# Mutating a minibinder against uroporphyrin-III C-methyltransferase

The target is uroporphyrin-III C-methyltransferase from Desulfovibrio.

Target sequence: MDIILRRVYAHDVEPAGIRVLVDRLWPRGISKSAALWDVWLKDIAPSDNLRKWFAHDEAKWPEFKERYFAELDAAPAAVAQLQTILRQNQTVILLYAAKDTEMNNAAALRGYIEEKAREN

Starting binder and first template: MIEFEEIEVTAPLDDDDFDYYGDGPRIDAEAGVDQYEDATVARFKYNGETYLGVILLDDQVIEGDNVRMKVYLVSRELSSEEVEELIRELLSR

This is the structural model for those sequences.
């Protein structure tokens, strides 16, 4: 099973897999008819307060991940929904809007999932 | 029955800034953004006044590195029932 990170505004050829939007807010400029995701898991996204606090400030990245992981630990229903999708699909694509392709919520979420897999 | 103004705004395509919608009124960060099935609803501060802005998801277009969108401004607070009524009216146009 592969987890691919993909920005919703990427221009290259769309990879095969189940497409899961993991942002809380609808990405700007994308109509509902043009939406490329199969599932919108907005409840897996960081809280509005955490997102606003982080503000894409790379100096805050380690603390952002720590706080986001704590939010995920407290949201078992959302995590269970994602884990079901991961078990049922060979390739899962996590879609996000953020410009920073390395320090974003989807990257943190993949890290969380990989860490949970090692604990089991 | 719900009076509104239509404006066009341009915003960066990137989501690096908190919910800024264009080069006009800025979103009131403290009020937050309400996400409806067919619309994003935000509050804008402009010249010390707060406006409710409704942005239909299908009323947006990407233009290069920006998005151009229509914002339907209401100069008074609306109940959530009134917001839903306005969204339905706008969609029927």

All structures and binding changes here are computational predictions, not laboratory measurements.

## L57M

The binder's loop residue L57 rests against target W26 and K32. The predicted verdict on L57M is unchanged binding, so the template stays. M57 keeps both contacts and also reaches target W40, apparently without benefit.

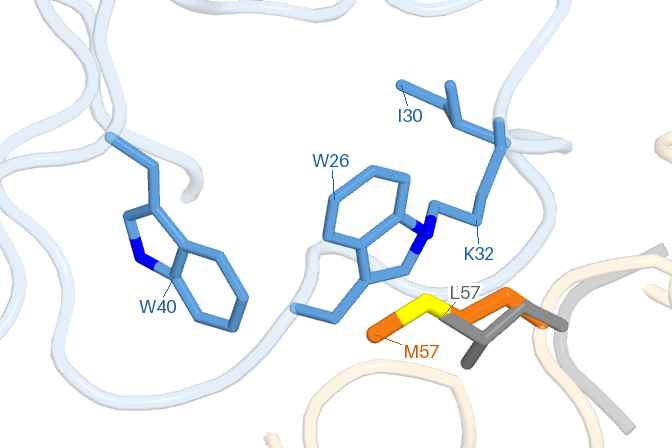
L57M beside target W26, K32 and W40, with the old side chain gray, the new one orange and target residues blue. Each close-up shows one of several predicted models, with close polar atoms joined by dashes; a bond that most other predictions lack is treated as absent in the text.

## D58A

The binder's loop residue D58 hydrogen-bonds to the backbone of target K32. With D58A, predicted binding comes out weaker than for the template. The candidate cannot be placed reliably on the target, possibly because alanine has no side-chain group to make that bond.

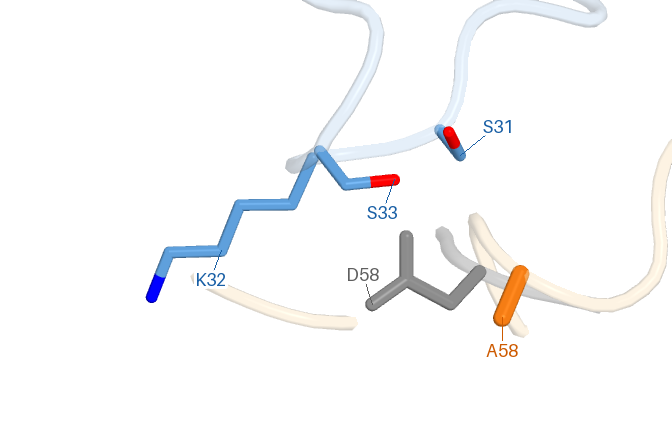
D58A beside target S31, K32 and S33.

## A29Y

A29, in a binder loop, makes a backbone hydrogen bond to target K52. If A29Y is made, the binder is expected to bind equally well, and A29 stays. Tyrosine replaces the bond with packing against the same lysine, perhaps an even trade.

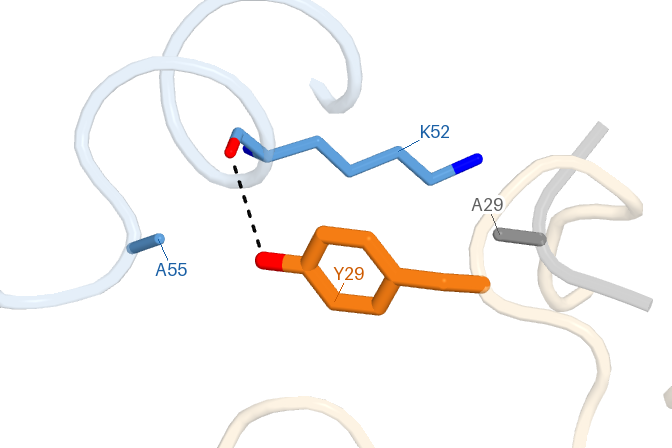
A29Y near target K52 and A55.

## D15S+I62M

The binder's loop residue D15 forms a salt bridge with target R28, touches A97 and lies near the like-charged D23. Binder I62, on a strand, meets target G29. The computed verdict on D15S+I62M is unchanged binding, and neither mutation is kept.

S15 only grazes target R28, while M62 adds target Y9 and binder F18 gains target L25. Less repulsion and extra packing may offset the lost salt bridge.

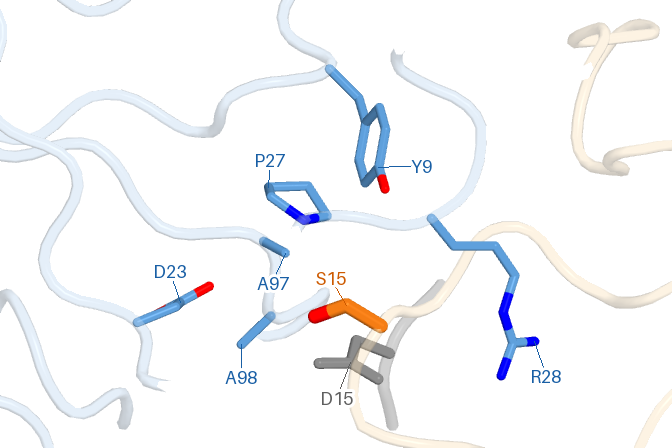
D15S among target D23, R28 and A97.

## Y21L

Y21, on a binder strand, has no persistent target contact. With Y21L, modelled binding is weaker than for the template. No reliable bound arrangement emerges, and the contacts do not explain why.

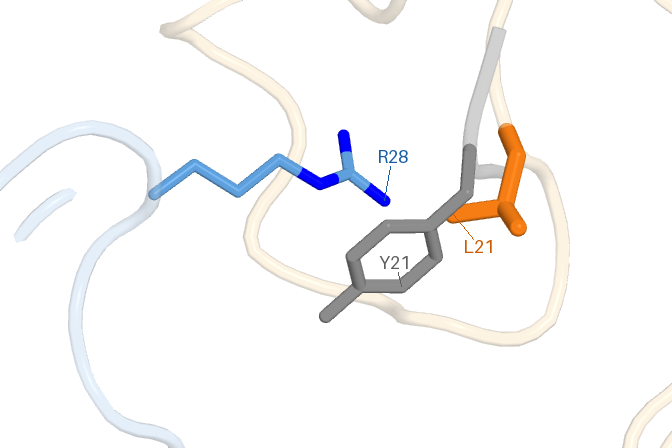
Y21L with target R28.

## F18M

The binder's loop residue F18 lies against target R51 and K52. With F18M in place, the binder is predicted to bind about as well, so the template is retained. M18 packs against target R28 instead, suggesting that this loop has alternative ways to settle.

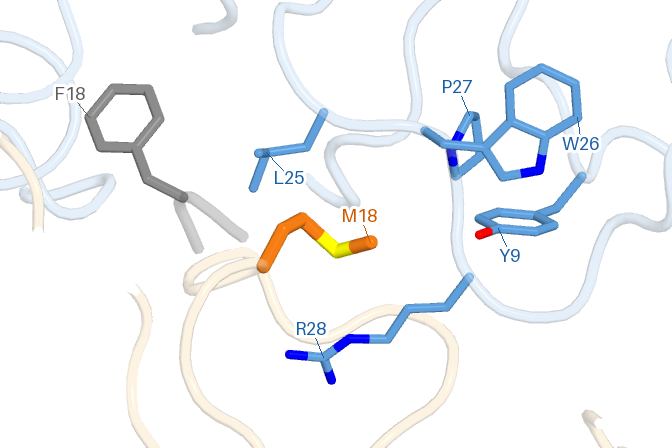
F18M near target L25 and R28, with the old binder overlaid on the new pose.

## F18D+D19M

This candidate replaces binder F18, which touches target R51 and K52, and strand residue D19, which has no lasting contact. The verdict on F18D+D19M is unchanged predicted binding, and neither is adopted. D18 just brushes target R51, and M19 finds no steady partner. The aromatic ring appears dispensable in this setting.

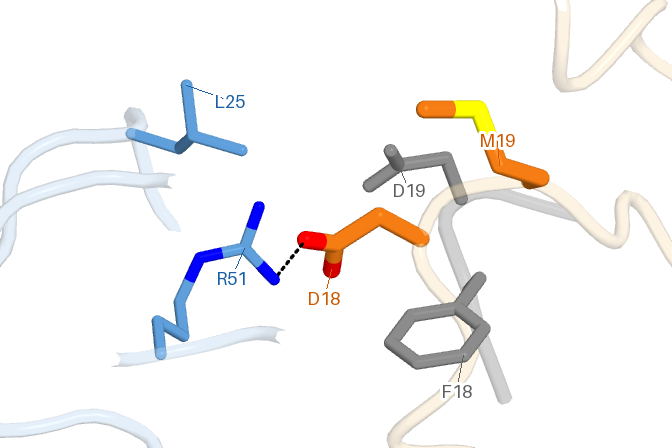
F18D+D19M with target L25 and R51, the old binder overlaid on the new pose.

## D58L

Leucine replaces binder D58, the hydrogen-bond partner of the target's K32 backbone. With D58L, computed binding comes out weaker than for the template. The binder's placement becomes uncertain, as with alanine. Small and large nonpolar residues both fall short, which points to a need for the polar bond.

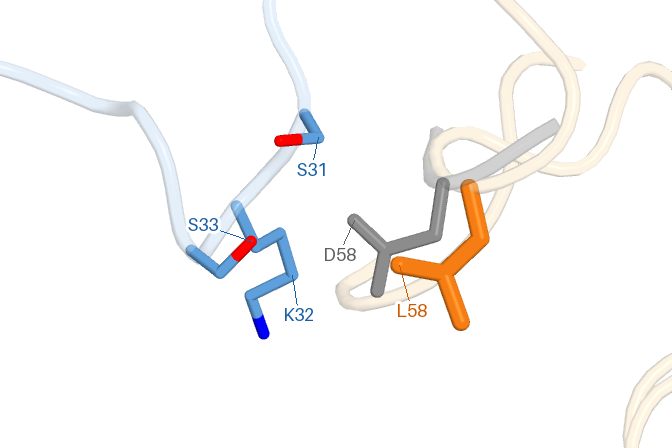
D58L overlaid on the earlier design's pose, beside target S31, K32 and S33.

## E37Y

The binder's loop residue E37 holds target K32 through a salt bridge and a backbone hydrogen bond. If E37Y is made, the binder is predicted to bind worse. No dependable pose results, plausibly because tyrosine cannot offer the lysine a negative charge.

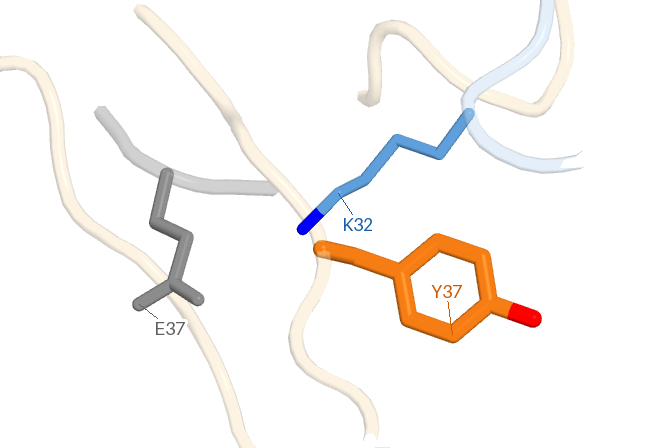
E37Y overlaid on the earlier design's pose, beside target K32.

## V33W

V33, in a binder loop, contacts target L25. The modelled verdict on V33W is unchanged binding, so valine stays. W33 retains that contact and extends to target R51. There seems to be room for bulk here, but little reward.

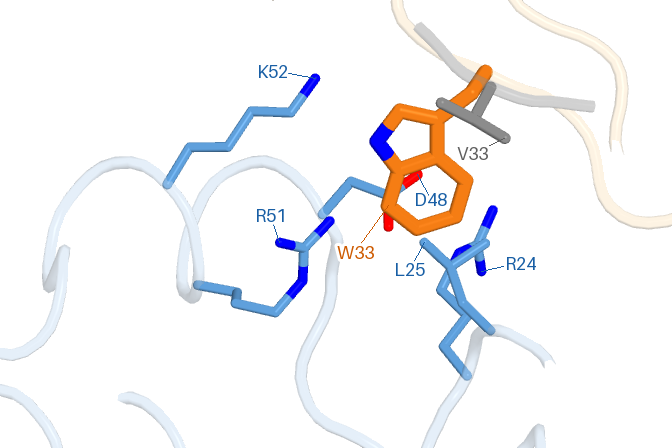
V33W near target L25, D48 and R51.

## D19A

The binder's strand residue D19, without a steady target partner, now changes alone. With D19A, predicted binding comes out stronger, and this candidate becomes the template.

A19 has no steady contact either, but the adjacent loop shifts its interactions. Binder D14 hydrogen-bonds to the target's K99 backbone and binder D15 to target R51 and H56, while binder D16 leaves that histidine. Removing a charge from this acidic stretch may help it settle, whereas F18D+D19M merely moves the charge along.

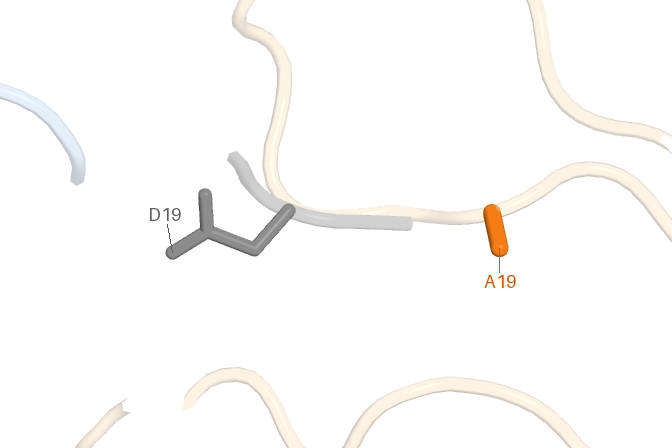
D19A with the old binder overlaid on the new pose and no target residue close enough to draw.

## E37L

In this template, binder E37 only skims target K32. If E37L is made, the binder is expected to bind worse. L37 skims it too. Elsewhere, binder D17 gains a backbone bond to target R28, but binder A11, L13 and D14 lose contacts with target R28, R7 and K99, respectively. A negative charge near the lysine may matter even without close contact.

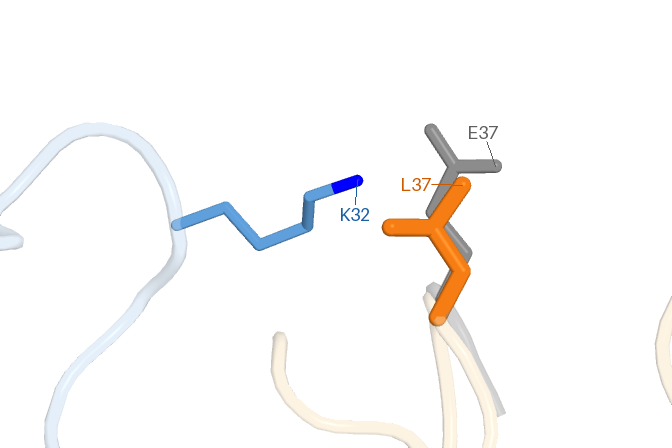
E37L beside target K32.

## L57I

Binder L57 now packs against target W26 alone. The predicted verdict on L57I is improved binding, and the mutation joins the template. I57 touches target W26 and S31, and binder E37 regains its backbone bond to target K32, although binder D17 loses its salt bridge to target K52. Branching closer to the backbone may seat this loop better.

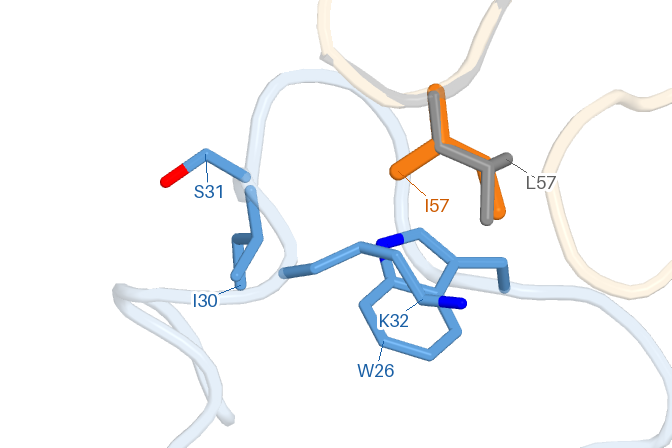
L57I among target W26, S31 and K32.

## I57N

Binder I57 sits against target W26 and S31. With I57N, computed binding comes out far weaker than for the template. N57 keeps only the tryptophan contact. Despite new polar contacts elsewhere, binder E37 loses its backbone bond to target K32 and binder V67 leaves target G29. A polar amide is probably a poor substitute for hydrocarbon against the indole ring.

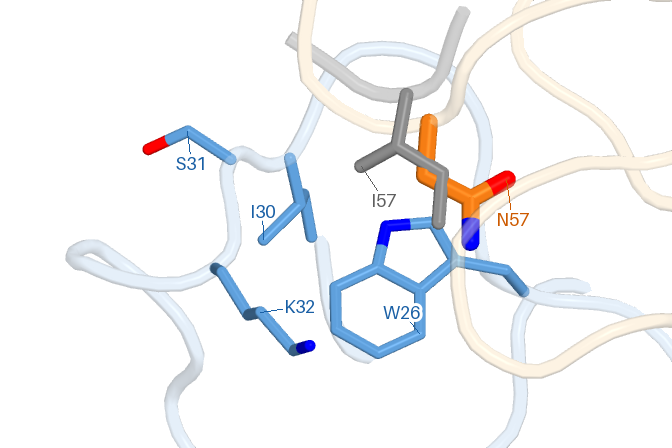
I57N among target W26, S31 and K32.

## I57F

Phenylalanine takes the place of binder I57 next to target W26 and S31. If I57F is made, the binder is predicted to bind far worse. F57 touches target W26 and K32, while binder L13, D14 and D15 lose hydrogen bonds to target R7, K99 and H56, respectively. Hydrophobicity alone seems insufficient, as the bulky ring may disturb the wider fit.

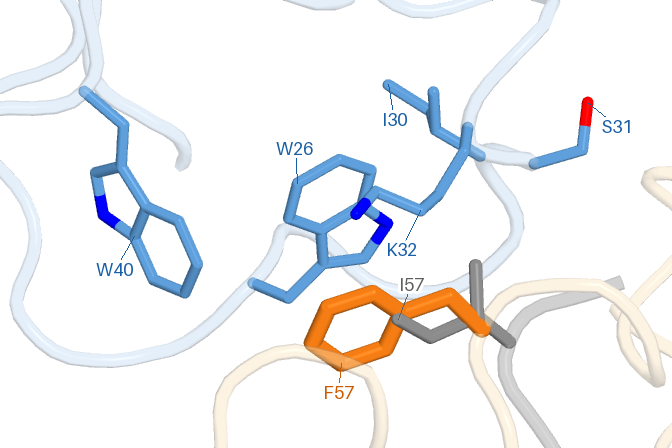
I57F near target W26, K32 and W40.

## Q35I+E37W

The binder's strand residue Q35 contacts target L25, W26 and W40 and hydrogen-bonds to the W26 backbone. Binder E37 has its salt bridge and backbone bond to target K32. The computed verdict on Q35I+E37W is reduced binding.

I35 loses target W26, and W37 merely leans on target K32. The missing polar interactions are a likely cause, though the mutations' effects cannot be separated.

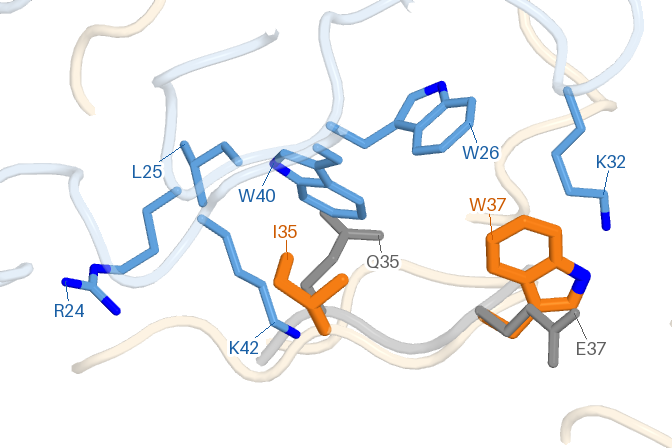
Q35I+E37W with target L25, W26, K32 and W40.

## D17W+P25K

The binder's loop residue D17 makes a backbone hydrogen bond to target R28, while its strand residue P25 has no stable contact. With D17W+P25K, predicted binding comes out stronger, and both enter the template.

W17 packs against target L25 and R28, and binder K25 finds no steady partner. Target R28 also gains a salt bridge from binder D14, plus packing and a hydrogen bond from binder Y20. Some contacts with target Y9, G29 and K99 lapse. Fuller enclosure of the arginine may explain the gain, but neither mutation is tested alone.

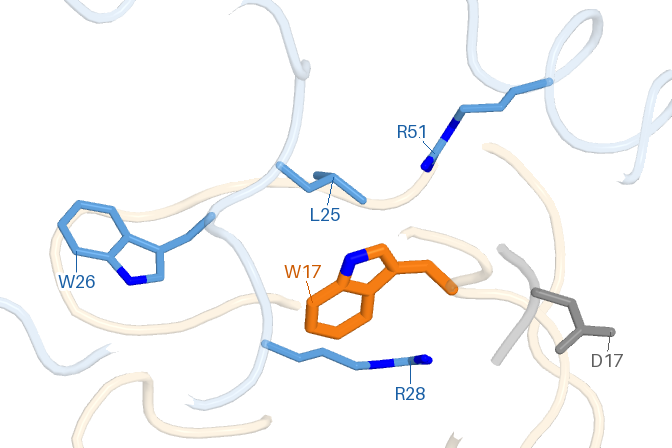
D17W near target L25, W26 and R28.

## I57M+D65E

Binder I57 touches target W26, and the binder's loop residue D65 hardly reaches target K99. If I57M+D65E is made, the binder is expected to bind worse, so the template stands.

E65 forms a salt bridge with target K99 and M57 adds packing against target K32, but binder E37 loses its backbone bond to the latter. Giving up isoleucine's fit may outweigh the new bridge, although the pair leaves this unresolved.

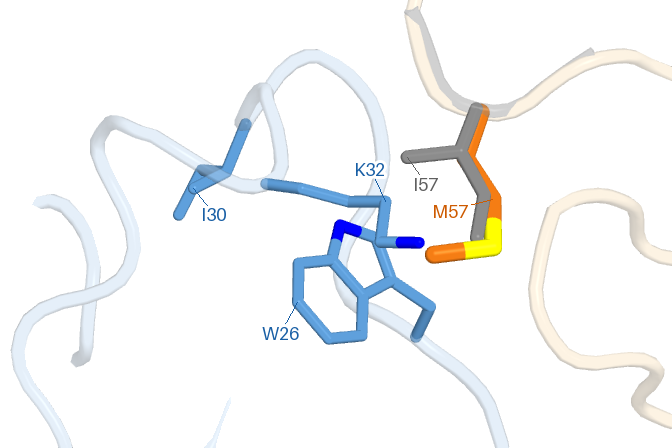
I57M beside target W26, I30 and K32.

## D17W+D19A+P25K+L57I

The best design overall carries these four mutations. It is predicted to bind far better than the start, with a confidently modelled interface.

Final sequence: MIEFEEIEVTAPLDDDWFAYYGDGKRIDAEAGVDQYEDATVARFKYNGETYLGVILIDDQVIEGDNVRMKVYLVSRELSSEEVEELIRELLSR

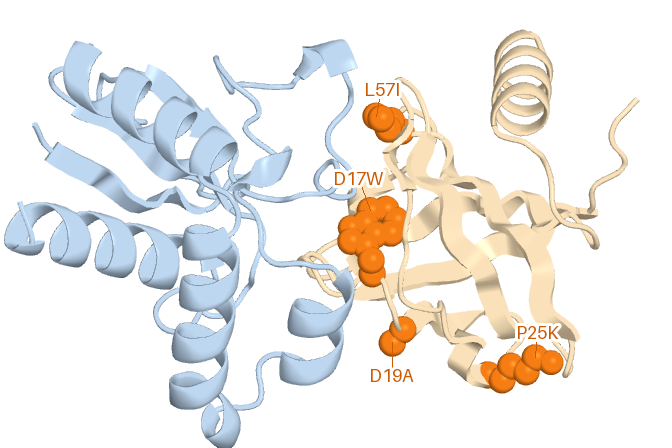
The final complex, with the target pale blue, the binder pale orange and side chains that differ from the start as orange spheres.

## What the predictions favor

The modelled interface centres on the target's R24–K32 stretch. Against target W26, the predictions favor isoleucine at binder position 57. Leucine does less well, methionine resembles leucine, and polar asparagine and aromatic phenylalanine do far worse. Binder Q35 combines packing with a backbone-directed hydrogen bond here, though it is never changed alone.

Around target K32, the predictions favor acidic side chains: binder E37 for a salt bridge, alongside the untested D38, and binder D58 for a hydrogen bond to the backbone. Nonpolar or aromatic replacements at 37, and nonpolar ones at 58, are best avoided.

Target R28 is surrounded by the binder's acidic D14 and aromatic W17 and Y20, with W17 favored together with K25. Nearby, small, neutral alanine is preferred at binder position 19 despite making no steady contact. Extra aromatic bulk at binder positions 29 and 33 brings no predicted gain, and binder Y21 is worth keeping even though its contacts do not show why.